Tuning an antibody Fv against a Paracoccaceae CI repressor

The starting design is an antibody Fv modelled against the CI repressor from Paracoccaceae, or possibly one domain of it.

Target: MSYVAKIIAVFGGVRPMARTIGQPVSTVQSWKDRESIPDECKVEVLLCANRLGLGIVREDFFPTLPEDQQGAA

Starting design: VH: EVQLVQSGAEVKKPGESLKISCKGSGYTFTSYSIGWVRQMPGKGLEWMGFIHIKLSVINYAPSFQGQVTISADKSISTAYLQWSSLKASDTAMYYCARKSNDDDYGGLDSWGQGTLVTVSS VL: DIQMTQSPSSLSASVGDRVTITCRASQSVGLSLAWYQQKPGKAPKLLIYAASSLQSGVPSRFSGSGSGTDFTLTISSLQPEDFATYYCQQQEAIFLTFGQGTKVEIK

Binder residues are labelled HC (heavy chain) or LC (light chain), and numbering runs sequentially along each chain rather than by an antibody scheme. Structures and binding changes all come from computational prediction, and nothing is measured in the lab.

CDR-H2 lies along the target's first helix. HC H52, L55 and V57 cover target M1, A5, K6, A9 and V10, HC N59 hydrogen bonds to the target V10 backbone, and HC F50 rests on target G12. On the next helix, target R15 meets HC D104 and Y105 and forms a salt bridge with LC E92, while target R19 hydrogen bonds to LC Q27 and the LC S28 backbone. LC I94 sits against target F11, P16 and L54.

1. LC I94V is predicted to bind much better than the start. This CDR-L3 residue keeps its contacts with target F11, P16 and L54 and adds L52. Valine is branched and hydrophobic like isoleucine but one carbon smaller, which probably lets it settle more closely into this nonpolar patch. It becomes the running best.

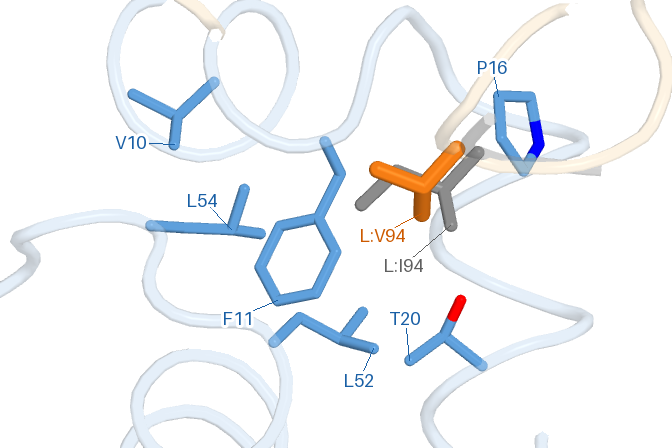
LC I94V near target F11, P16, L52 and L54, with the old side chain gray, the new one orange and target residues blue. In every panel, a dashed line is a polar contact in that particular model; the description keeps to bonds found in a majority of the models.

2. HC N59G is predicted to be neutral. Glycine gives up the hydrogen bond to the target V10 backbone, and HC F50 loses its packing on target G12. Apparently these contacts add little net benefit. The running best stays as it is.

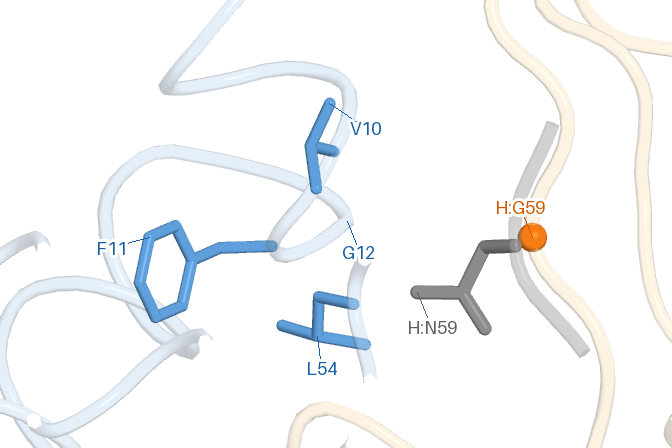
HC N59G near target V10, F11, G12 and L54.

3. LC S32L ranks lower than the running best and is dropped. The CDR-L1 serine only grazes target R15, whereas leucine packs against it. An arginine's aliphatic stem is a reasonable partner for leucine, so the contacts don't explain the loss.

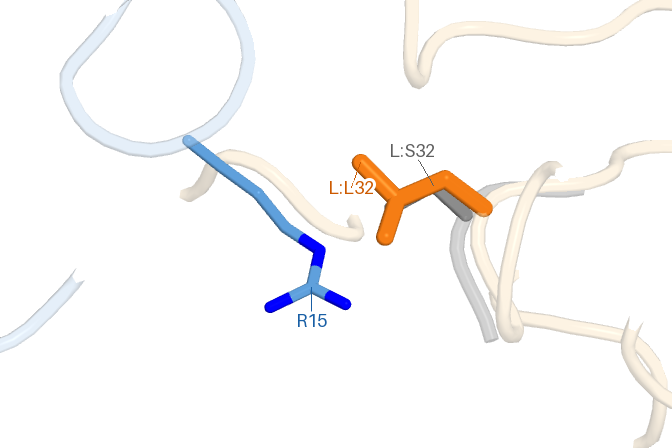
LC S32L beside target R15.

4. HC H52I/N59L with LC Q27D is expected to be a much weaker binder and is discarded. HC I52 still packs on target A9, and LC D27 turns a hydrogen bond with target R19 into a salt bridge. However, HC L59 loses the backbone hydrogen bond and makes only glancing contacts, while HC F50 leaves target G12 and HC L55 leaves target A5. CDR-H2 may sit less snugly, though no single change can be blamed.

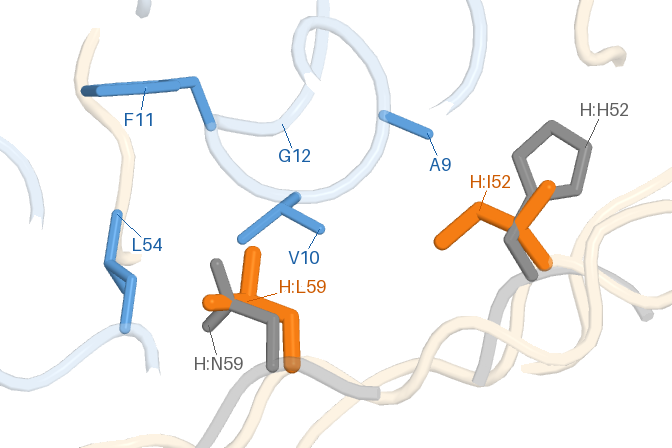
HC H52I/N59L near target A9, V10, G12 and L54.

5. HC N101D with LC G30D/S32L/V94P is far inferior by the score. LC D30 gains a salt bridge to target R15, LC L32 packs on the same arginine, and HC 101 has no lasting contact either way. LC P94 retains target F11 and P16 but loses L52 and L54. That lost hydrophobic coverage may add to the penalty already seen for LC S32L. None of this is kept.

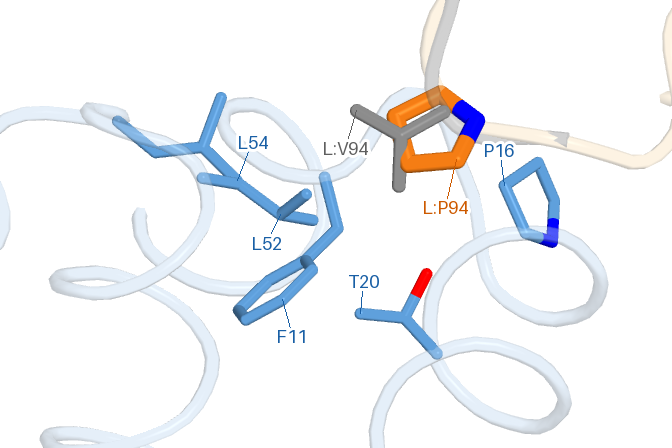
LC V94P near target F11, P16, L52 and L54.

6. With LC G30D alone, predicted binding is about the same. Where glycine made no stable contact, aspartate packs on target R15 and forms a salt bridge, and HC D104 gains hydrogen bonds to the target V14 and R15 backbone. The cost of stripping water from charged groups may cancel the gain. The running best is unchanged.

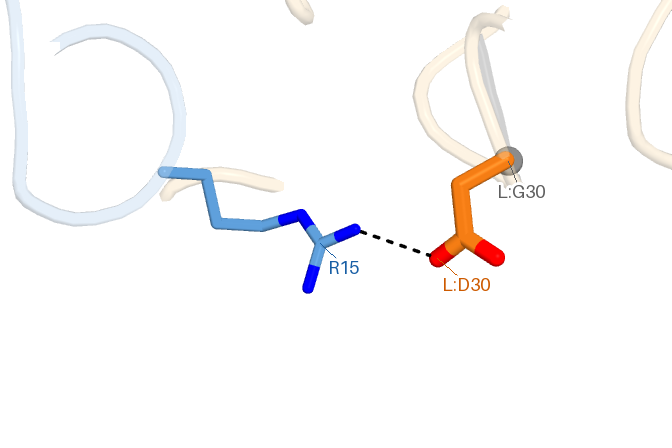
LC G30D beside target R15.

7. HC N59G with LC S28W/G30D/E92S is predicted to bind better. LC S92 trades the salt bridge with target R15 for a hydrogen bond to target R19, LC W28 preserves its backbone hydrogen bond to R19, and LC D30 now only brushes R15. HC D104 gains a hydrogen bond to the target R15 backbone. HC G59 again makes no lasting contact, and packing is lost between HC F50 and target G12 and between LC V94 and target P16.

HC N59G and LC G30D are each neutral alone, which points toward LC 28, LC 92 or the combination without separating them. All four changes enter the running best.

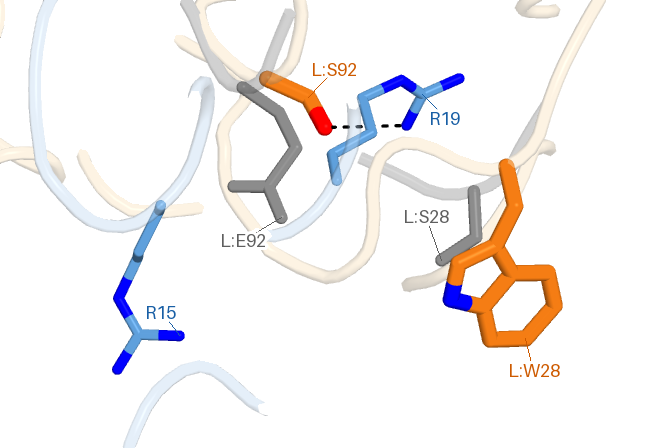
LC S28W/E92S near target R15 and R19.

8. HC F50H/L55W with LC V29P ranks far lower and is set aside. No reliable pose emerges, so the new contacts are unknown. Beforehand, HC L55 packs on target M1, A5 and K6, while HC F50 and LC V29 only skim target A9 and R19, respectively. Tryptophan might be too bulky against the helix, or proline might distort CDR-L1.

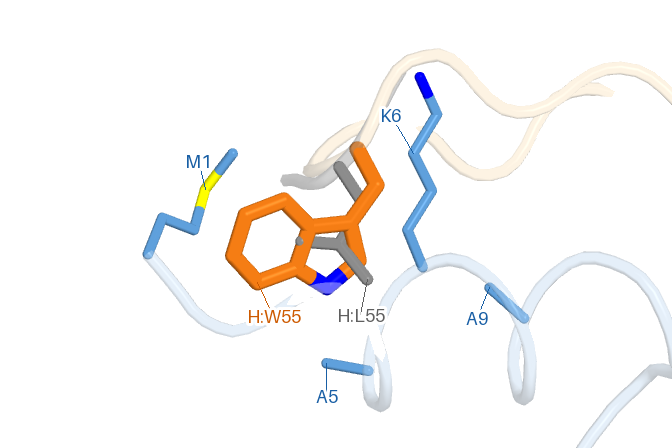
HC L55W with target M1, A5, K6 and A9.

9. HC S100E leaves the ranking essentially unchanged. Neither residue at this CDR-H3 position holds a contact with the target. Nearby HC D102 picks up a salt bridge with target K32, but that brings no clear predicted benefit, and the change is not kept.

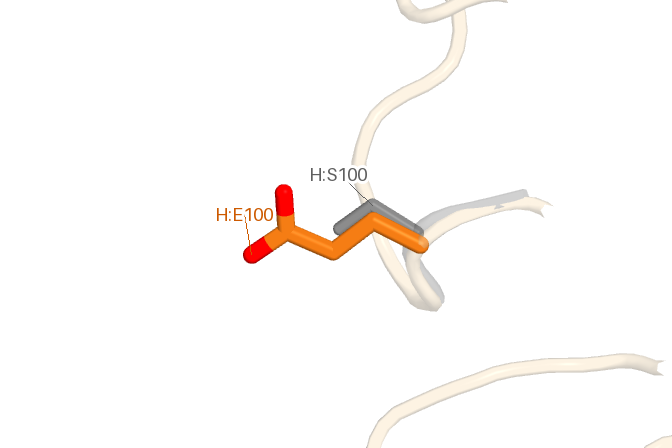
HC S100E, with no target residue close enough to show.

10. LC D30E/V94P/F95Y is predicted to be strongly deleterious. LC P94 keeps target F11, L52 and L54 this time, but LC Y95 loses the packing that phenylalanine has on L52 and L54, perhaps because a hydroxyl suits that nonpolar surface poorly. LC E30 forms a salt bridge with target R19, while LC Q27 and W28 lose their hydrogen bonds to it. Extra packing from HC D104 and LC S92 evidently doesn't compensate, so the running best stands.

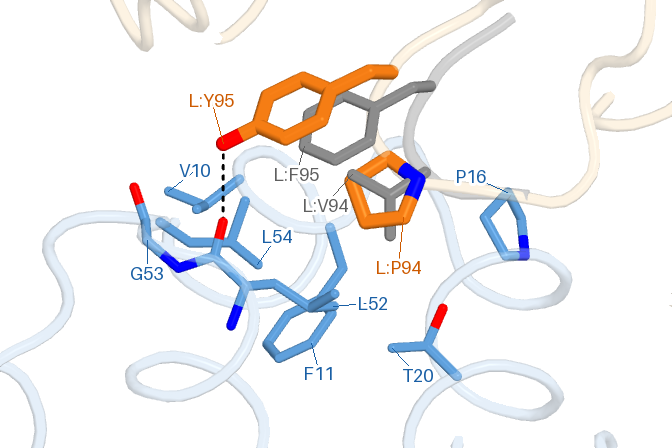
LC V94P/F95Y near target F11, L52 and L54.

11. HC D104S with LC V29W/S92I/V94N is expected to be a weaker binder and is not adopted. The pose shifts. HC S104 loses the hydrogen bonds to the target V14 and R15 backbone, LC I92 loses the one to target R19, and polar LC N94 leaves the hydrophobic patch to hydrogen bond with the target V10 backbone. HC Y105 and LC Q27 also lose their hydrogen bonds. LC W29 packs on target R19 and HC D103 engages target V14 and K32, but these seem to be only partial replacements.

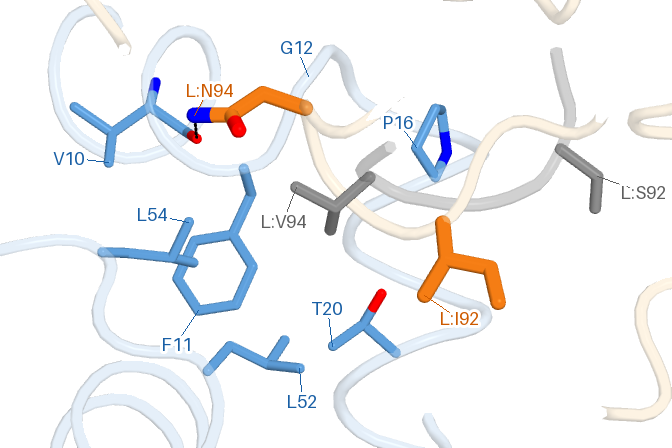
LC S92I/V94N near target V10, F11, L52 and L54.

12. HC S100E with LC S92E/V94A is predicted to bind far worse. HC E100 again stays off the target as HC D102 pairs with target K32, and LC E92 recovers its salt bridge to target R15 in place of the R19 hydrogen bond. LC A94 makes only faint contact with the hydrophobic patch, which it is probably too small to fill. Since HC S100E is neutral alone, suspicion falls on the two LC changes. The variant is dropped.

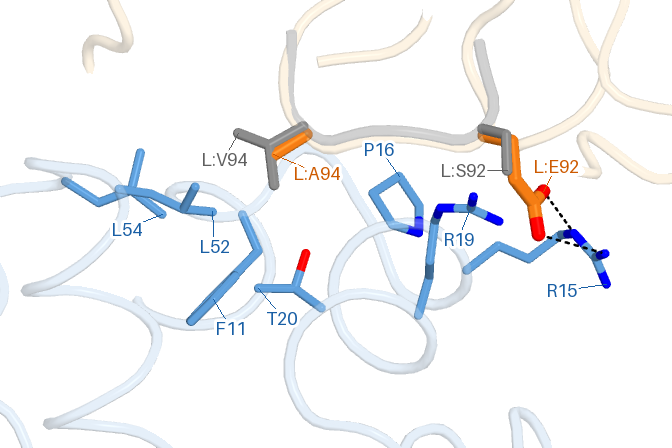
LC S92E/V94A near target F11, R15, R19 and L52.

13. HC F50Y/L55I/V57I with LC D30S is much inferior by the score and is discarded. The changes look mild, yet the complex cannot be modelled with confidence. In the running best, HC L55 and V57 cover target M1, A5, K6, A9 and V10, while HC F50 and LC D30 are marginal. The helix face may be sensitive to side-chain shape, but these four changes can't be disentangled.

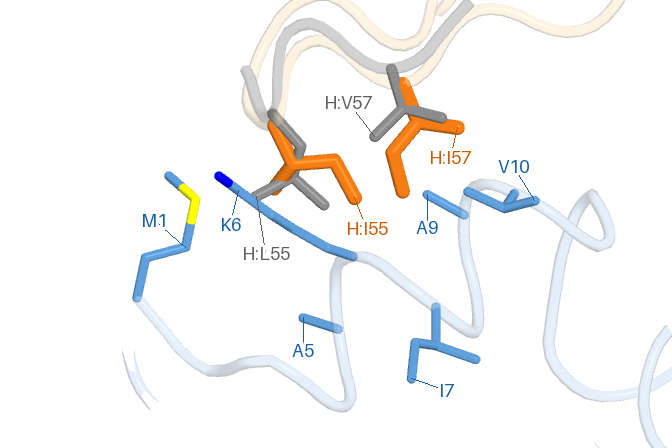
HC L55I/V57I laid onto the running best's pose, near target M1, A5, K6, A9 and V10.

14. HC S33D is predicted to be deleterious and is left out. This CDR-H1 position has no stable target contact before or after, so the contacts offer no explanation.

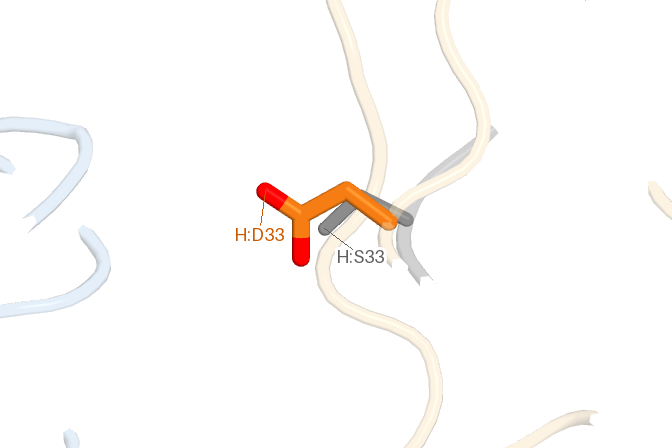
HC S33D, with no target residue near enough to draw.

15. HC K54E with LC V94A/F95L ranks much lower. In a shifted pose, HC E54 loses a faint contact with target M1 and LC L95 loses target L52 and L54. LC A94 retains target F11 and L54 and makes a backbone hydrogen bond to target T20. HC D103 and D104 form salt bridges to target R15, but earlier hydrogen bonds to R15 and R19 disappear. New charge pairs again seem a poor trade for hydrophobic packing, and the running best stays.

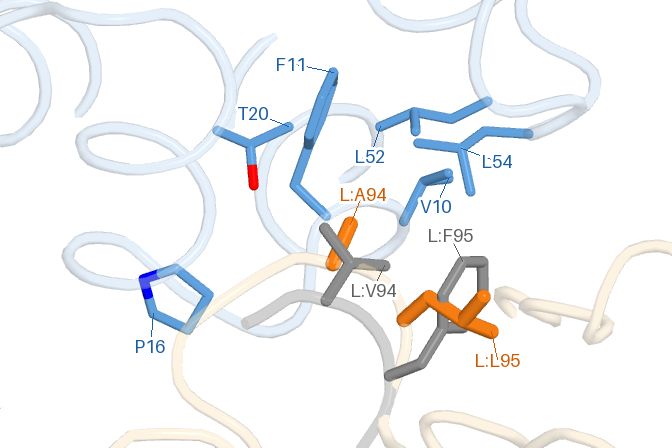
LC V94A/F95L near target F11, T20, L52 and L54.

16. HC N101G/L108F with LC S32L is superior by the score and becomes the running best. LC L32 packs on target R15, which serine does not steadily reach here. Neither HC position holds a target contact before or after, so any effect is presumably indirect, perhaps through the shape of CDR-H3. LC S32L alone ranks lower in trial 3, so its value may depend on these partners or on the trial 7 changes. It cannot take the credit by itself.

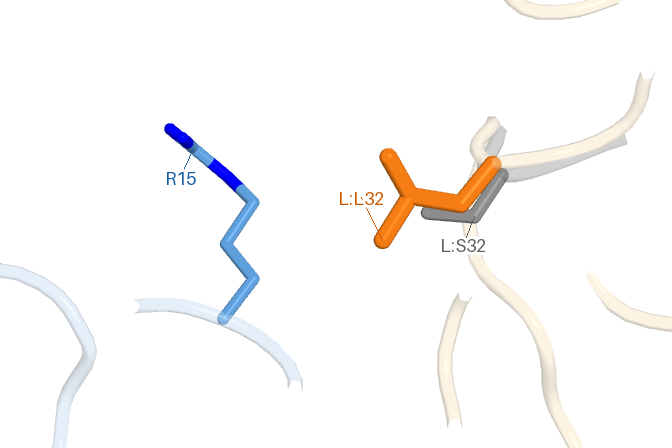
LC S32L next to target R15.

17. HC L55M/D104W/Y105E with LC V29W is expected to be a far weaker binder and is not kept. There is no trustworthy pose to inspect. The changes remove both the aspartate that hydrogen bonds to the target V14 and R15 backbone and the tyrosine that packs on and hydrogen bonds to R15. That is a plausible cause, though HC 55 on the first helix and LC 29 near target R19 change too.

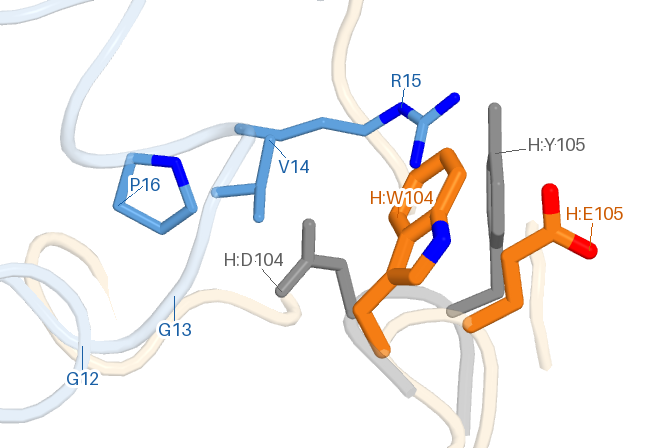
HC D104W/Y105E laid onto the running best's pose, near target G13, V14, R15 and P16.

18. HC V57W/Y105E with LC S92F/A93N is predicted to bind much worse and is dropped. Again the pose is uncertain. Tryptophan may crowd target K6, A9 and V10, where HC V57 packs, and glutamate lacks the ring that HC Y105 lays on target R15. LC F92 cannot make serine's side-chain hydrogen bond to target R19, while LC A93 has only slight contacts to lose. Any of these changes could contribute.

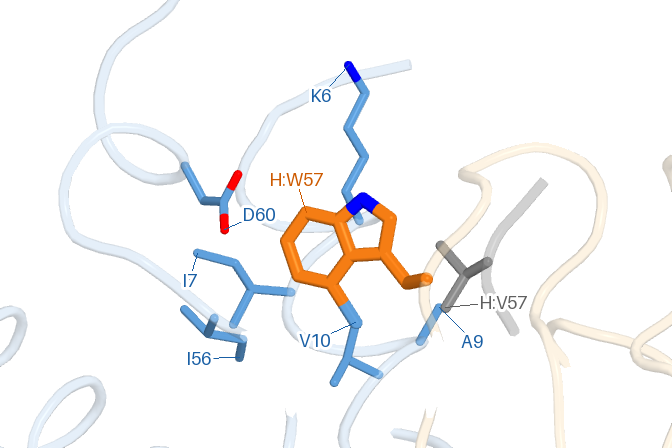
HC V57W near target K6, A9 and V10.

The overall best is the trial 16 design, carrying HC N59G/N101G/L108F and LC S28W/G30D/S32L/E92S/I94V. It has a confidently modelled interface and is predicted to bind far better than the start.

Final design: VH: EVQLVQSGAEVKKPGESLKISCKGSGYTFTSYSIGWVRQMPGKGLEWMGFIHIKLSVIGYAPSFQGQVTISADKSISTAYLQWSSLKASDTAMYYCARKSGDDDYGGFDSWGQGTLVTVSS VL: DIQMTQSPSSLSASVGDRVTITCRASQWVDLLLAWYQQKPGKAPKLLIYAASSLQSGVPSRFSGSGSGTDFTLTISSLQPEDFATYYCQQQSAVFLTFGQGTKVEIK

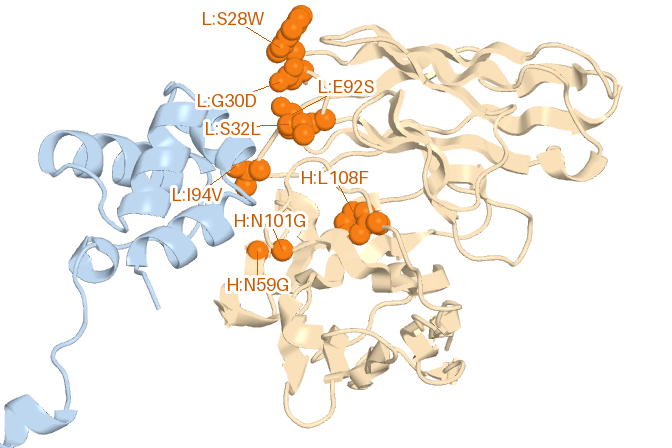
The final complex, with the target pale blue, the binder pale orange and side chains that differ from the start as orange spheres.

Against this target, the predictions favor close hydrophobic packing on F11, L52 and L54. Valine at LC 94 is the best-supported choice, with phenylalanine beside it at LC 95. Along the target's first helix, they favor retaining HC H52, L55 and V57. Around target R15, the preferred arrangement has HC D104 hydrogen bonding to the backbone, with HC Y105 and, in the final background, LC L32 packing on the side chain. Target R19 is served by neutral polar groups from LC Q27, LC S92 and the LC 28 backbone.

The predictions give little reason to add acids simply because the target displays arginines and lysines, since no variant that gains a salt bridge ranks higher. They also argue against proline, alanine or asparagine at LC 94, replacing LC F95, putting tryptophan at HC 55 or 57, and disturbing HC D104 or Y105. Those warnings all come from combined changes, so they say less about any one substitution.